# Mutating a nanobody against an Rrf2 family regulator

The target was an Rrf2 family transcriptional regulator from Chloroflexota.

Target sequence: MRVSAKELYGLRAMGEFARHYGQGPLSLADVARSQGISQPYLEQIAADLRRAGLLCSKRGAQGGYTLARSPSTMTAGDVIRALEGNILPVQCMADEMCVPCSHEEGCTARGMWEVVRDRLVETLDSMTLADL

Starting nanobody, numbered sequentially along the chain: QVQLVESGGGLVQAGGSLRLSCAASRRTDSISVTAWFRQAPGKEREFVAKIIFVIDLKTYGDSVKGRFTISRDKGKNTVYLQMDSLKPEDTAVYYCAAKDKRKRPTPESFFNYWGQGTQVTVSS

A model of the two together, with the target as the first chain:
Amino acid sequence: MRVSAKELYGLRAMGEFARHYGQGPLSLADVARSQGISQPYLEQIAADLRRAGLLCSKRGAQGGYTLARSPSTMTAGDVIRALEGNILPVQCMADEMCVPCSHEEGCTARGMWEVVRDRLVETLDSMTLADL
Amino acid sequence: QVQLVESGGGLVQAGGSLRLSCAASRRTDSISVTAWFRQAPGKEREFVAKIIFVIDLKTYGDSVKGRFTISRDKGKNTVYLQMDSLKPEDTAVYYCAAKDKRKRPTPESFFNYWGQGTQVTVSS
């Protein structure tokens, strides 16, 4: 089980936007530099976050991005869902046709992964961007 | 509907201690975060402490770090704020607030339930 680069960099970027909230728009170039993210990749991440309603963009020379609302009302779970569509510990939980289970192990293990998913969701939805 | 009831407030001399309690009006296992806030007259509401139940993560406002301790009695479904080394500057109405994991956050508030507050007065 591994965190994707998109999740990792998305949370890093959103932490920076949260710390800058209320100080005007922040450019993606500045965020890319400060967080060590390629700017083209950060542009893809920002587009997803804007589409999900977590970032707002501003045009012009003084433009950039801001959080769409207070970081104290936006959770880490909101960010992960915006980037991945779901919060799952293993890929096969997203797929209705997960790896064919052996008669003993696959069916039993899914129940365990559902408990892990529920704890992951509860944890990520209990943490706000103000906590980062 | 869940209501939060604070207790344990009162008058105490500087350097003293108080223990606040936050209990839900009915027992529920859906509360995921409990926090304490305070508001002194003429000032904005200030974050004091919170506990995220699932990972037992506790965080504190800078002005109270090292003096206040948040804790939970899971069996009694009660959250406590132990306040030690109290100063006159700690005088405020203290509120508990809670997040219900079954409810969506609003754009204006992460917390779903708020208590009515309990007065803490620290005399010099």

Every structure, and every gain, loss or tie described here, was computed rather than measured.

## Round 1: Lys99Trp/Ser109Thr

The double mutation Lys99Trp/Ser109Thr, in the binder's CDR3 loop, improved predicted binding, and this variant became the incumbent, the best design so far. Lys99 had made no stable contact, whereas Trp99 lay against the target's helical residues Asp125 and Ser126. Thr109, like the serine before it, only grazed target Thr73.

Elsewhere, binder Ser32 gained packing and a hydrogen bond with target Glu122, and binder Ile55 moved from target Thr123 to Met127. A broad indole ring covering the helix is a plausible source of the gain, but the mutations came together, so neither could be credited alone.

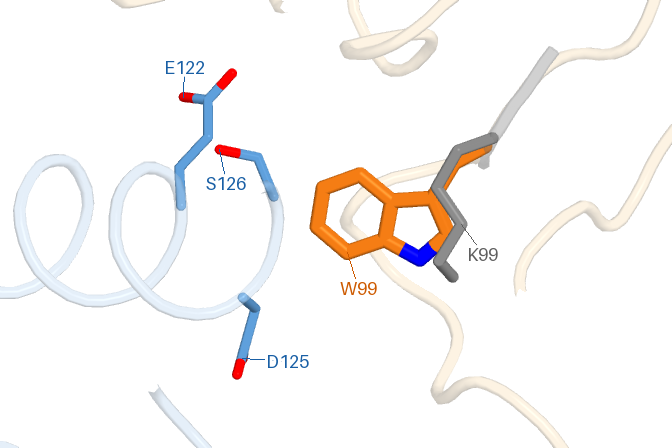
Lys99Trp beside target Glu122, Asp125 and Ser126, with the old side chain in gray, the new one in orange and the target's residues in blue. Each close-up shows one of several predicted models, with close polar atoms joined by dashes; the discussion ignores those that don't recur across predictions.

## Round 2: Val54Tyr

With Val54Tyr in CDR2, the nanobody was predicted to bind far worse, and the incumbent stayed. Valine had rested against Glu122 and Thr123 on the target helix. The tyrosine variant could not be placed reliably on the target, so its contacts were unknown. The ring may have been too large for a space that suited a short, branched side chain.

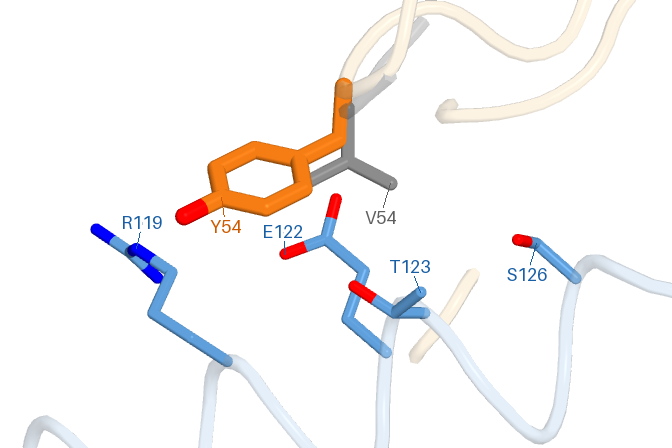
Val54Tyr with target Arg119, Glu122, Thr123 and Ser126.

## Round 3: Ile52Pro

The calculation strongly disfavored Ile52Pro, also in CDR2, and it was discarded. Isoleucine had packed against target Ser126 and Met127, where the helix gives way to a loop, and with proline no dependable arrangement of the complex emerged. Proline has less reach, restricts the backbone and lacks an amide hydrogen, so it could have disturbed both the packing and the shape of CDR2.

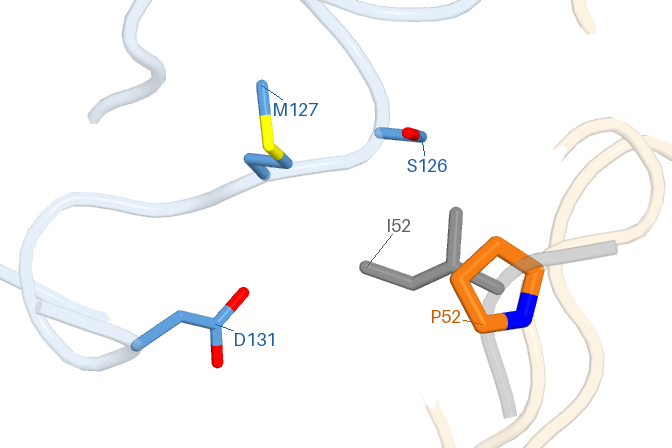
Ile52Pro with target Ser126, Met127 and Asp131.

## Round 4: Ile52Met

Predicted affinity was lower with Ile52Met, so isoleucine was retained. Methionine still reached target Ser126 and Met127, but its neighbors shifted: binder Val54 lost target Thr123, and binder Ile55 moved from Met127 back to Thr123. Hydrophobicity alone was apparently insufficient, and the compact, branched isoleucine may have seated the loop better than a long, flexible chain did.

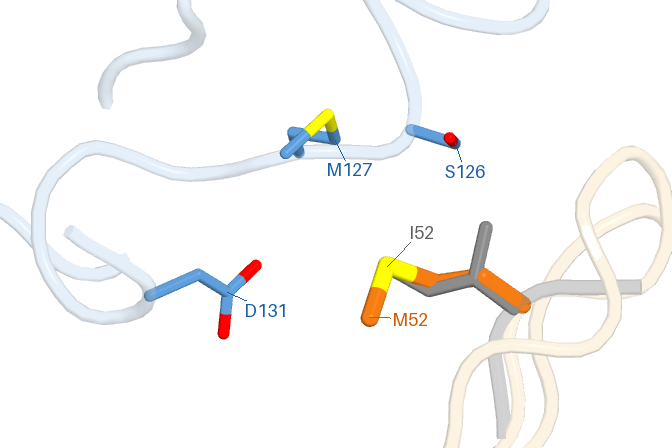
Ile52Met with target Ser126, Met127 and Asp131.

## Round 5: Thr106Asn

Thr106Asn in CDR3 had a positive predicted effect and was carried forward in a new incumbent. Threonine and asparagine both merely brushed target Thr73, so their own contacts did not explain the result. The adjacent binder residue, Pro105, did gain packing against target Thr75. The benefit may therefore have been indirect, with asparagine allowing a loop shape that brought the proline onto the target.

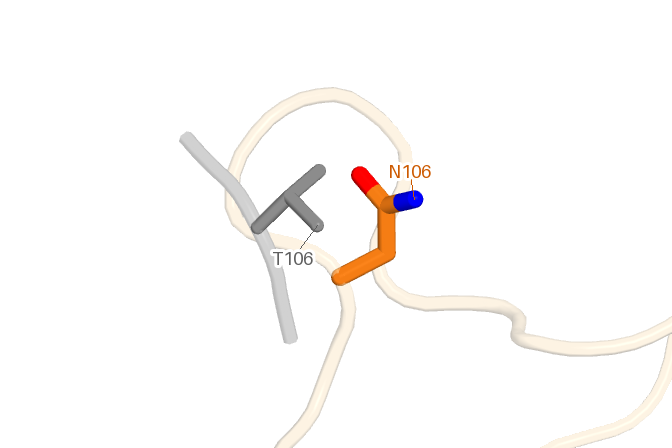
Thr106Asn, with no target residue near enough to be shown.

## Round 6: Ile55Leu

Ile55Leu in CDR2 left predicted binding essentially unchanged and was not adopted. Both isomers leaned on target Met127. This nonpolar contact seemed indifferent to where the side chain branched, perhaps because a flexible methionine can adapt to either shape.

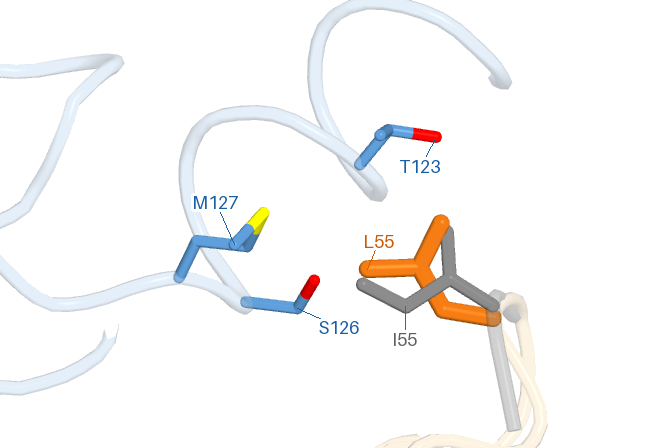
Ile55Leu with target Thr123, Ser126 and Met127.

## Round 7: Glu108Asp

The predicted effect of Glu108Asp in CDR3 was neutral, and the incumbent stood. Either residue made only glancing contact with target Thr73. Shortening the side chain while keeping its negative charge probably altered little that the interface relied on.

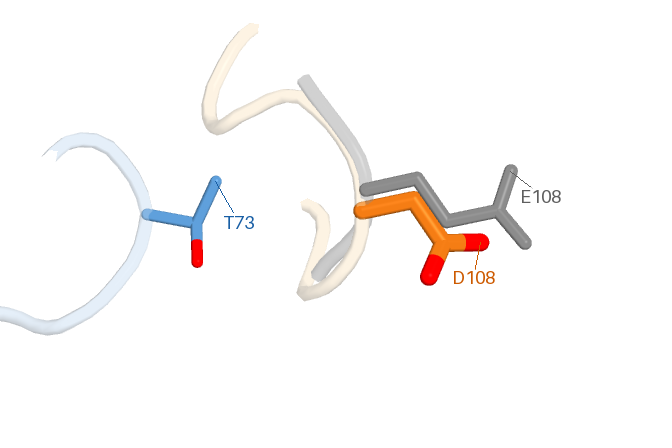
Glu108Asp with target Thr73.

## Round 8: Val54Tyr

Val54Tyr, tried again on the incumbent that now carried Asn106, sharply reduced predicted binding and was dropped. This time the contacts could be read: valine had packed against target Glu122 and Thr123, while tyrosine lay against Arg119 and Glu122. The ring thus found a new partner but gave up Thr123, consistent with its being too bulky to settle where valine had.

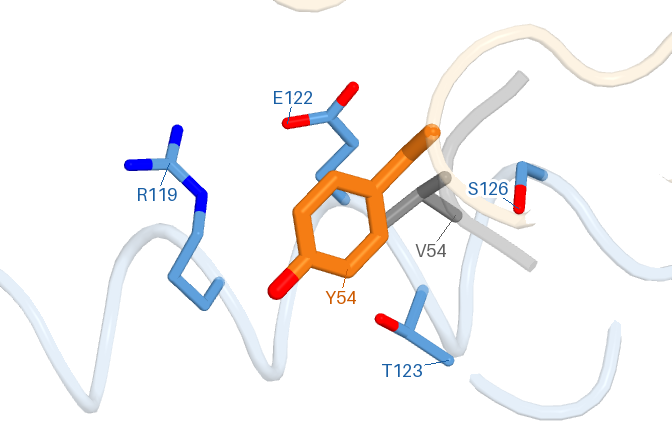
Val54Tyr among target Arg119, Glu122, Thr123 and Ser126.

## Round 9: Ile52Glu

The Ile52Glu variant was predicted to bind much worse and was set aside. Whereas isoleucine had fitted against target Ser126 and Met127, glutamate yielded no trustworthy model of the complex. A carboxylate is costly to remove from water, and target Asp131 nearby might also have repelled it. Together with proline and methionine, it suggested that this position needed both the shape and the nonpolar character of isoleucine.

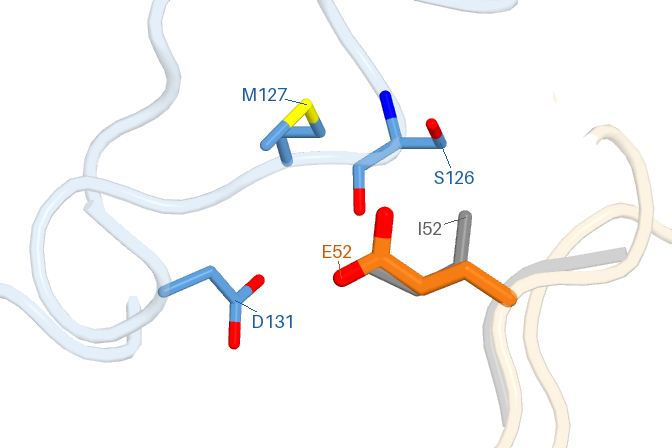
Ile52Glu, superimposed on the earlier design's pose, with target Ser126, Met127 and Asp131.

## Round 10: Ser32Asn

Ser32Asn in CDR1 was disfavored by the calculation, so serine remained. Serine had both touched and hydrogen-bonded to target Glu122. Asparagine kept the packing but directed its hydrogen bond to target Ser126.

The changes extended to the binder's CDR3. Pro105 left target Thr75, Pro107 lost a backbone hydrogen bond to target Thr73, and Phe110 traded target Ser126 for Thr73. The longer side chain may have nudged the whole nanobody, at a cost its new hydrogen bond did not repay.

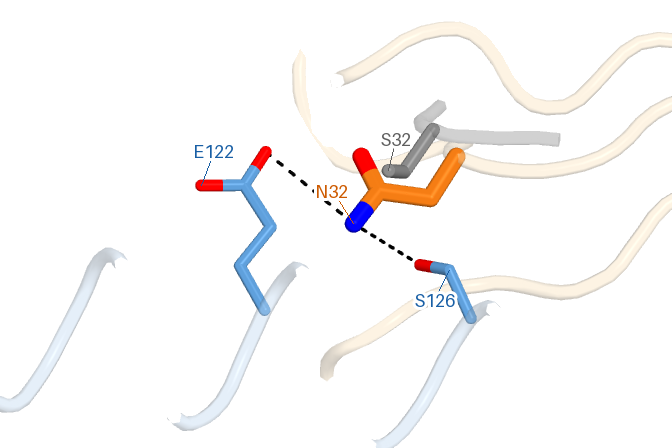
Ser32Asn with target Glu122 and Ser126.

## Round 11: Phe110Tyr

Predicted affinity was higher with Phe110Tyr in CDR3, and the variant took over as incumbent. Phenylalanine had packed against target Thr75, Ser126 and Thr128. Tyrosine gave up Ser126, kept the threonines and formed a hydrogen bond to the backbone of target Asp125. Its hydroxyl probably supplied a polar anchor while the ring went on covering the target's loop residues.

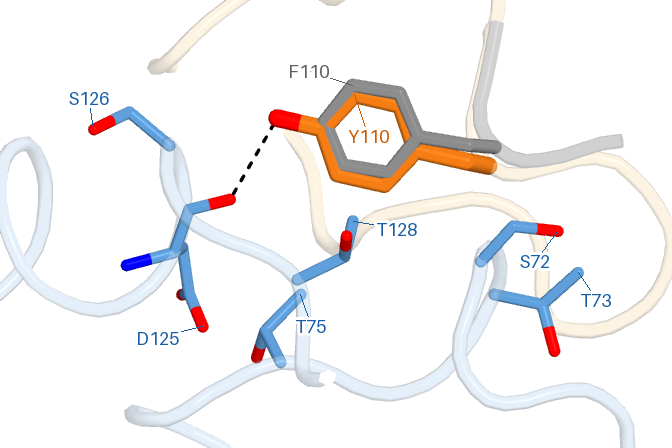
Phe110Tyr with target residues including Thr75, Asp125, Ser126 and Thr128.

## Round 12: Val33His/Ile52His

Val33His/Ile52His, spanning CDR1 and CDR2, had a large negative predicted effect and was not kept. In the incumbent, both aliphatic side chains had pressed against target Ser126. With the histidines, the nanobody's position on the target became uncertain. Flat, polar rings may have fitted this patch poorly, although the loss could not be assigned to either mutation.

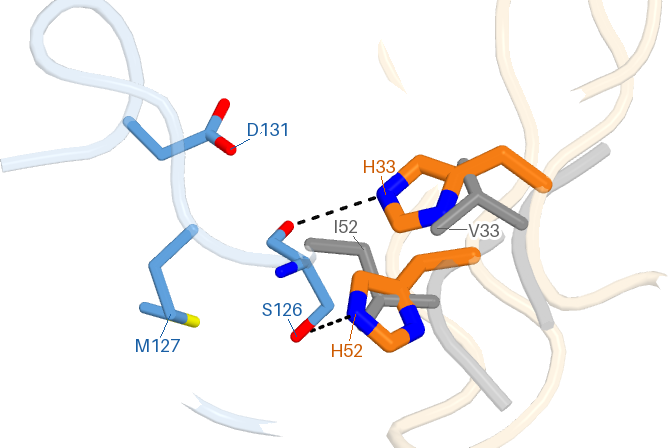
Val33His/Ile52His with target Ser126, Met127 and Asp131.

## Round 13: Thr59Arg

The calculation neither favored nor disfavored Thr59Arg in CDR2, and threonine was retained. It had had no lasting contact with the target, whereas arginine reached far enough to hydrogen-bond to the backbone of target Asp131. The cost of immobilizing a long side chain and displacing water may have cancelled the value of that bond.

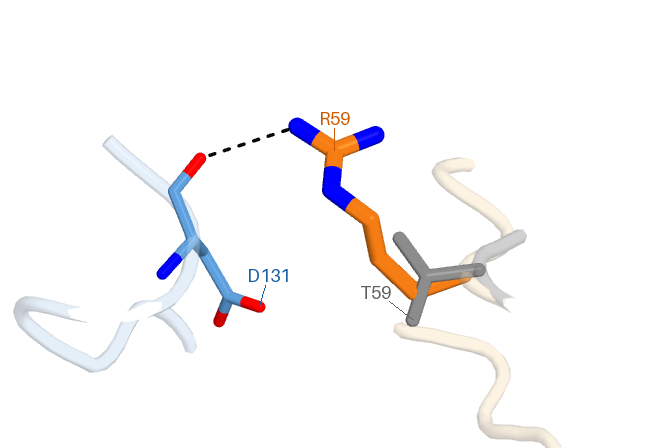
Thr59Arg with target Asp131.

## Round 14: Tyr110Asn

Predicted binding was greatly reduced by Tyr110Asn, and the incumbent kept its tyrosine. Asparagine contacted only target Thr73, losing the packing against Thr75 and Thr128 as well as the hydrogen bond to the Asp125 backbone. Since phenylalanine had also covered Thr75 and Thr128, the likely lesson was that a polar group helped here when an aromatic ring provided surface and reach.

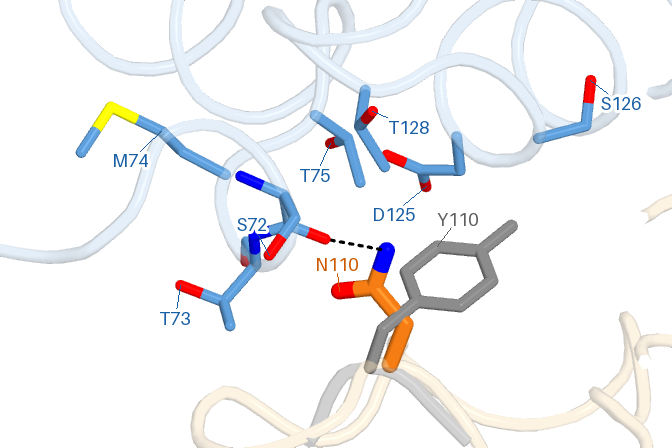
Tyr110Asn with target residues including Thr73, Thr75, Asp125 and Thr128.

## Round 15: Glu108Asp

Repeated on the incumbent carrying Tyr110, Glu108Asp gave about the same predicted affinity and was again left out. Both acids just skimmed target Thr73, supporting the view that side-chain length mattered little at this edge of the interface.

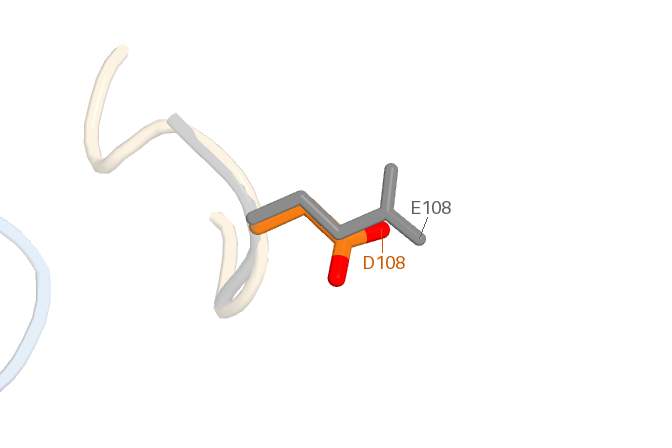
Glu108Asp, with no target residue close enough to appear.

## Round 16: Thr28Asp

Thr28Asp in CDR1 made no appreciable difference to predicted binding, and the incumbent remained. Neither residue engaged the target consistently, so the added charge presumably stayed in solvent.

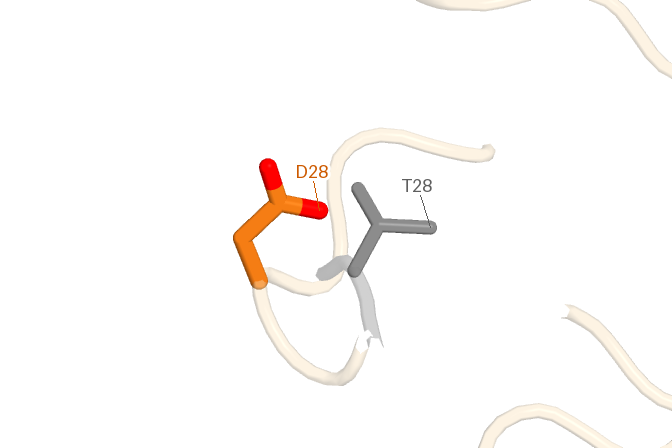
Thr28Asp, with the target too distant to be drawn.

## The final design and what the predictions favor

The best design was the incumbent from round 11, carrying Lys99Trp/Thr106Asn/Ser109Thr/Phe110Tyr. It was predicted to bind far better than the starting nanobody, and its interface was modelled with confidence.

Final sequence: QVQLVESGGGLVQAGGSLRLSCAASRRTDSISVTAWFRQAPGKEREFVAKIIFVIDLKTYGDSVKGRFTISRDKGKNTVYLQMDSLKPEDTAVYYCAAWDKRKRPNPETYFNYWGQGTQVTVSS

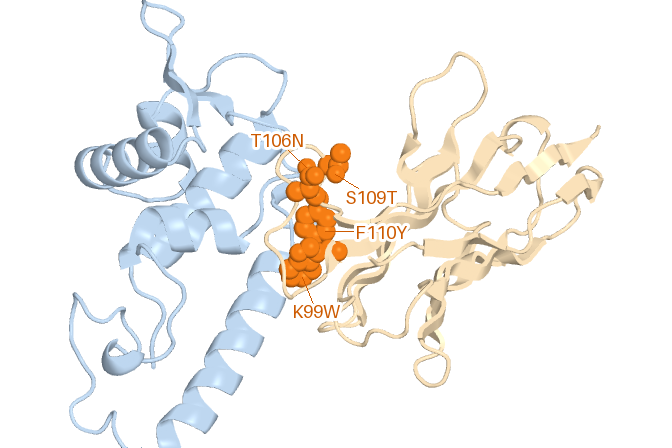
The whole final complex, with the target in pale blue, the binder in pale orange and the side chains that differ from the start as orange spheres.

The modelled interface centered on the target's stretch from Glu122 to Thr128 and its loop residues Thr73 and Thr75. At binder position 110, the predictions favored an aromatic ring with a hydroxyl able to reach the target's Asp125 backbone. They also favored Trp99, lying across target Glu122, Asp125 and Ser126, although it was introduced only together with Thr109. Asparagine was preferred at binder position 106, possibly for positioning Pro105.

Compact aliphatic binder residues completed the packing: Val33 and Ile52 on target Ser126, Val54 on target Glu122, and Ile55, where leucine served equally, on target Met127. Among the polar contacts, binder Ser32 hydrogen-bonded to target Glu122, and binder Pro107 made a backbone hydrogen bond to target Thr73. Binder Lys101 and Lys50 formed salt bridges with target Glu122 and Asp131, respectively, while binder Arg104 lay against the like-charged target Arg81. These charged positions were never varied, so their contributions remained untested.

The predictions argued against a bulky ring at binder position 54, against proline, methionine or glutamate at 52, against paired histidines at 33 and 52, and against asparagine at 32 or 110. The peripheral mutations at 28, 59 and 108 offered no computed gain. Overall, they favored a small hydrogen-bonding residue at 32, branched nonpolar side chains in CDR2, and aromatic coverage from CDR3.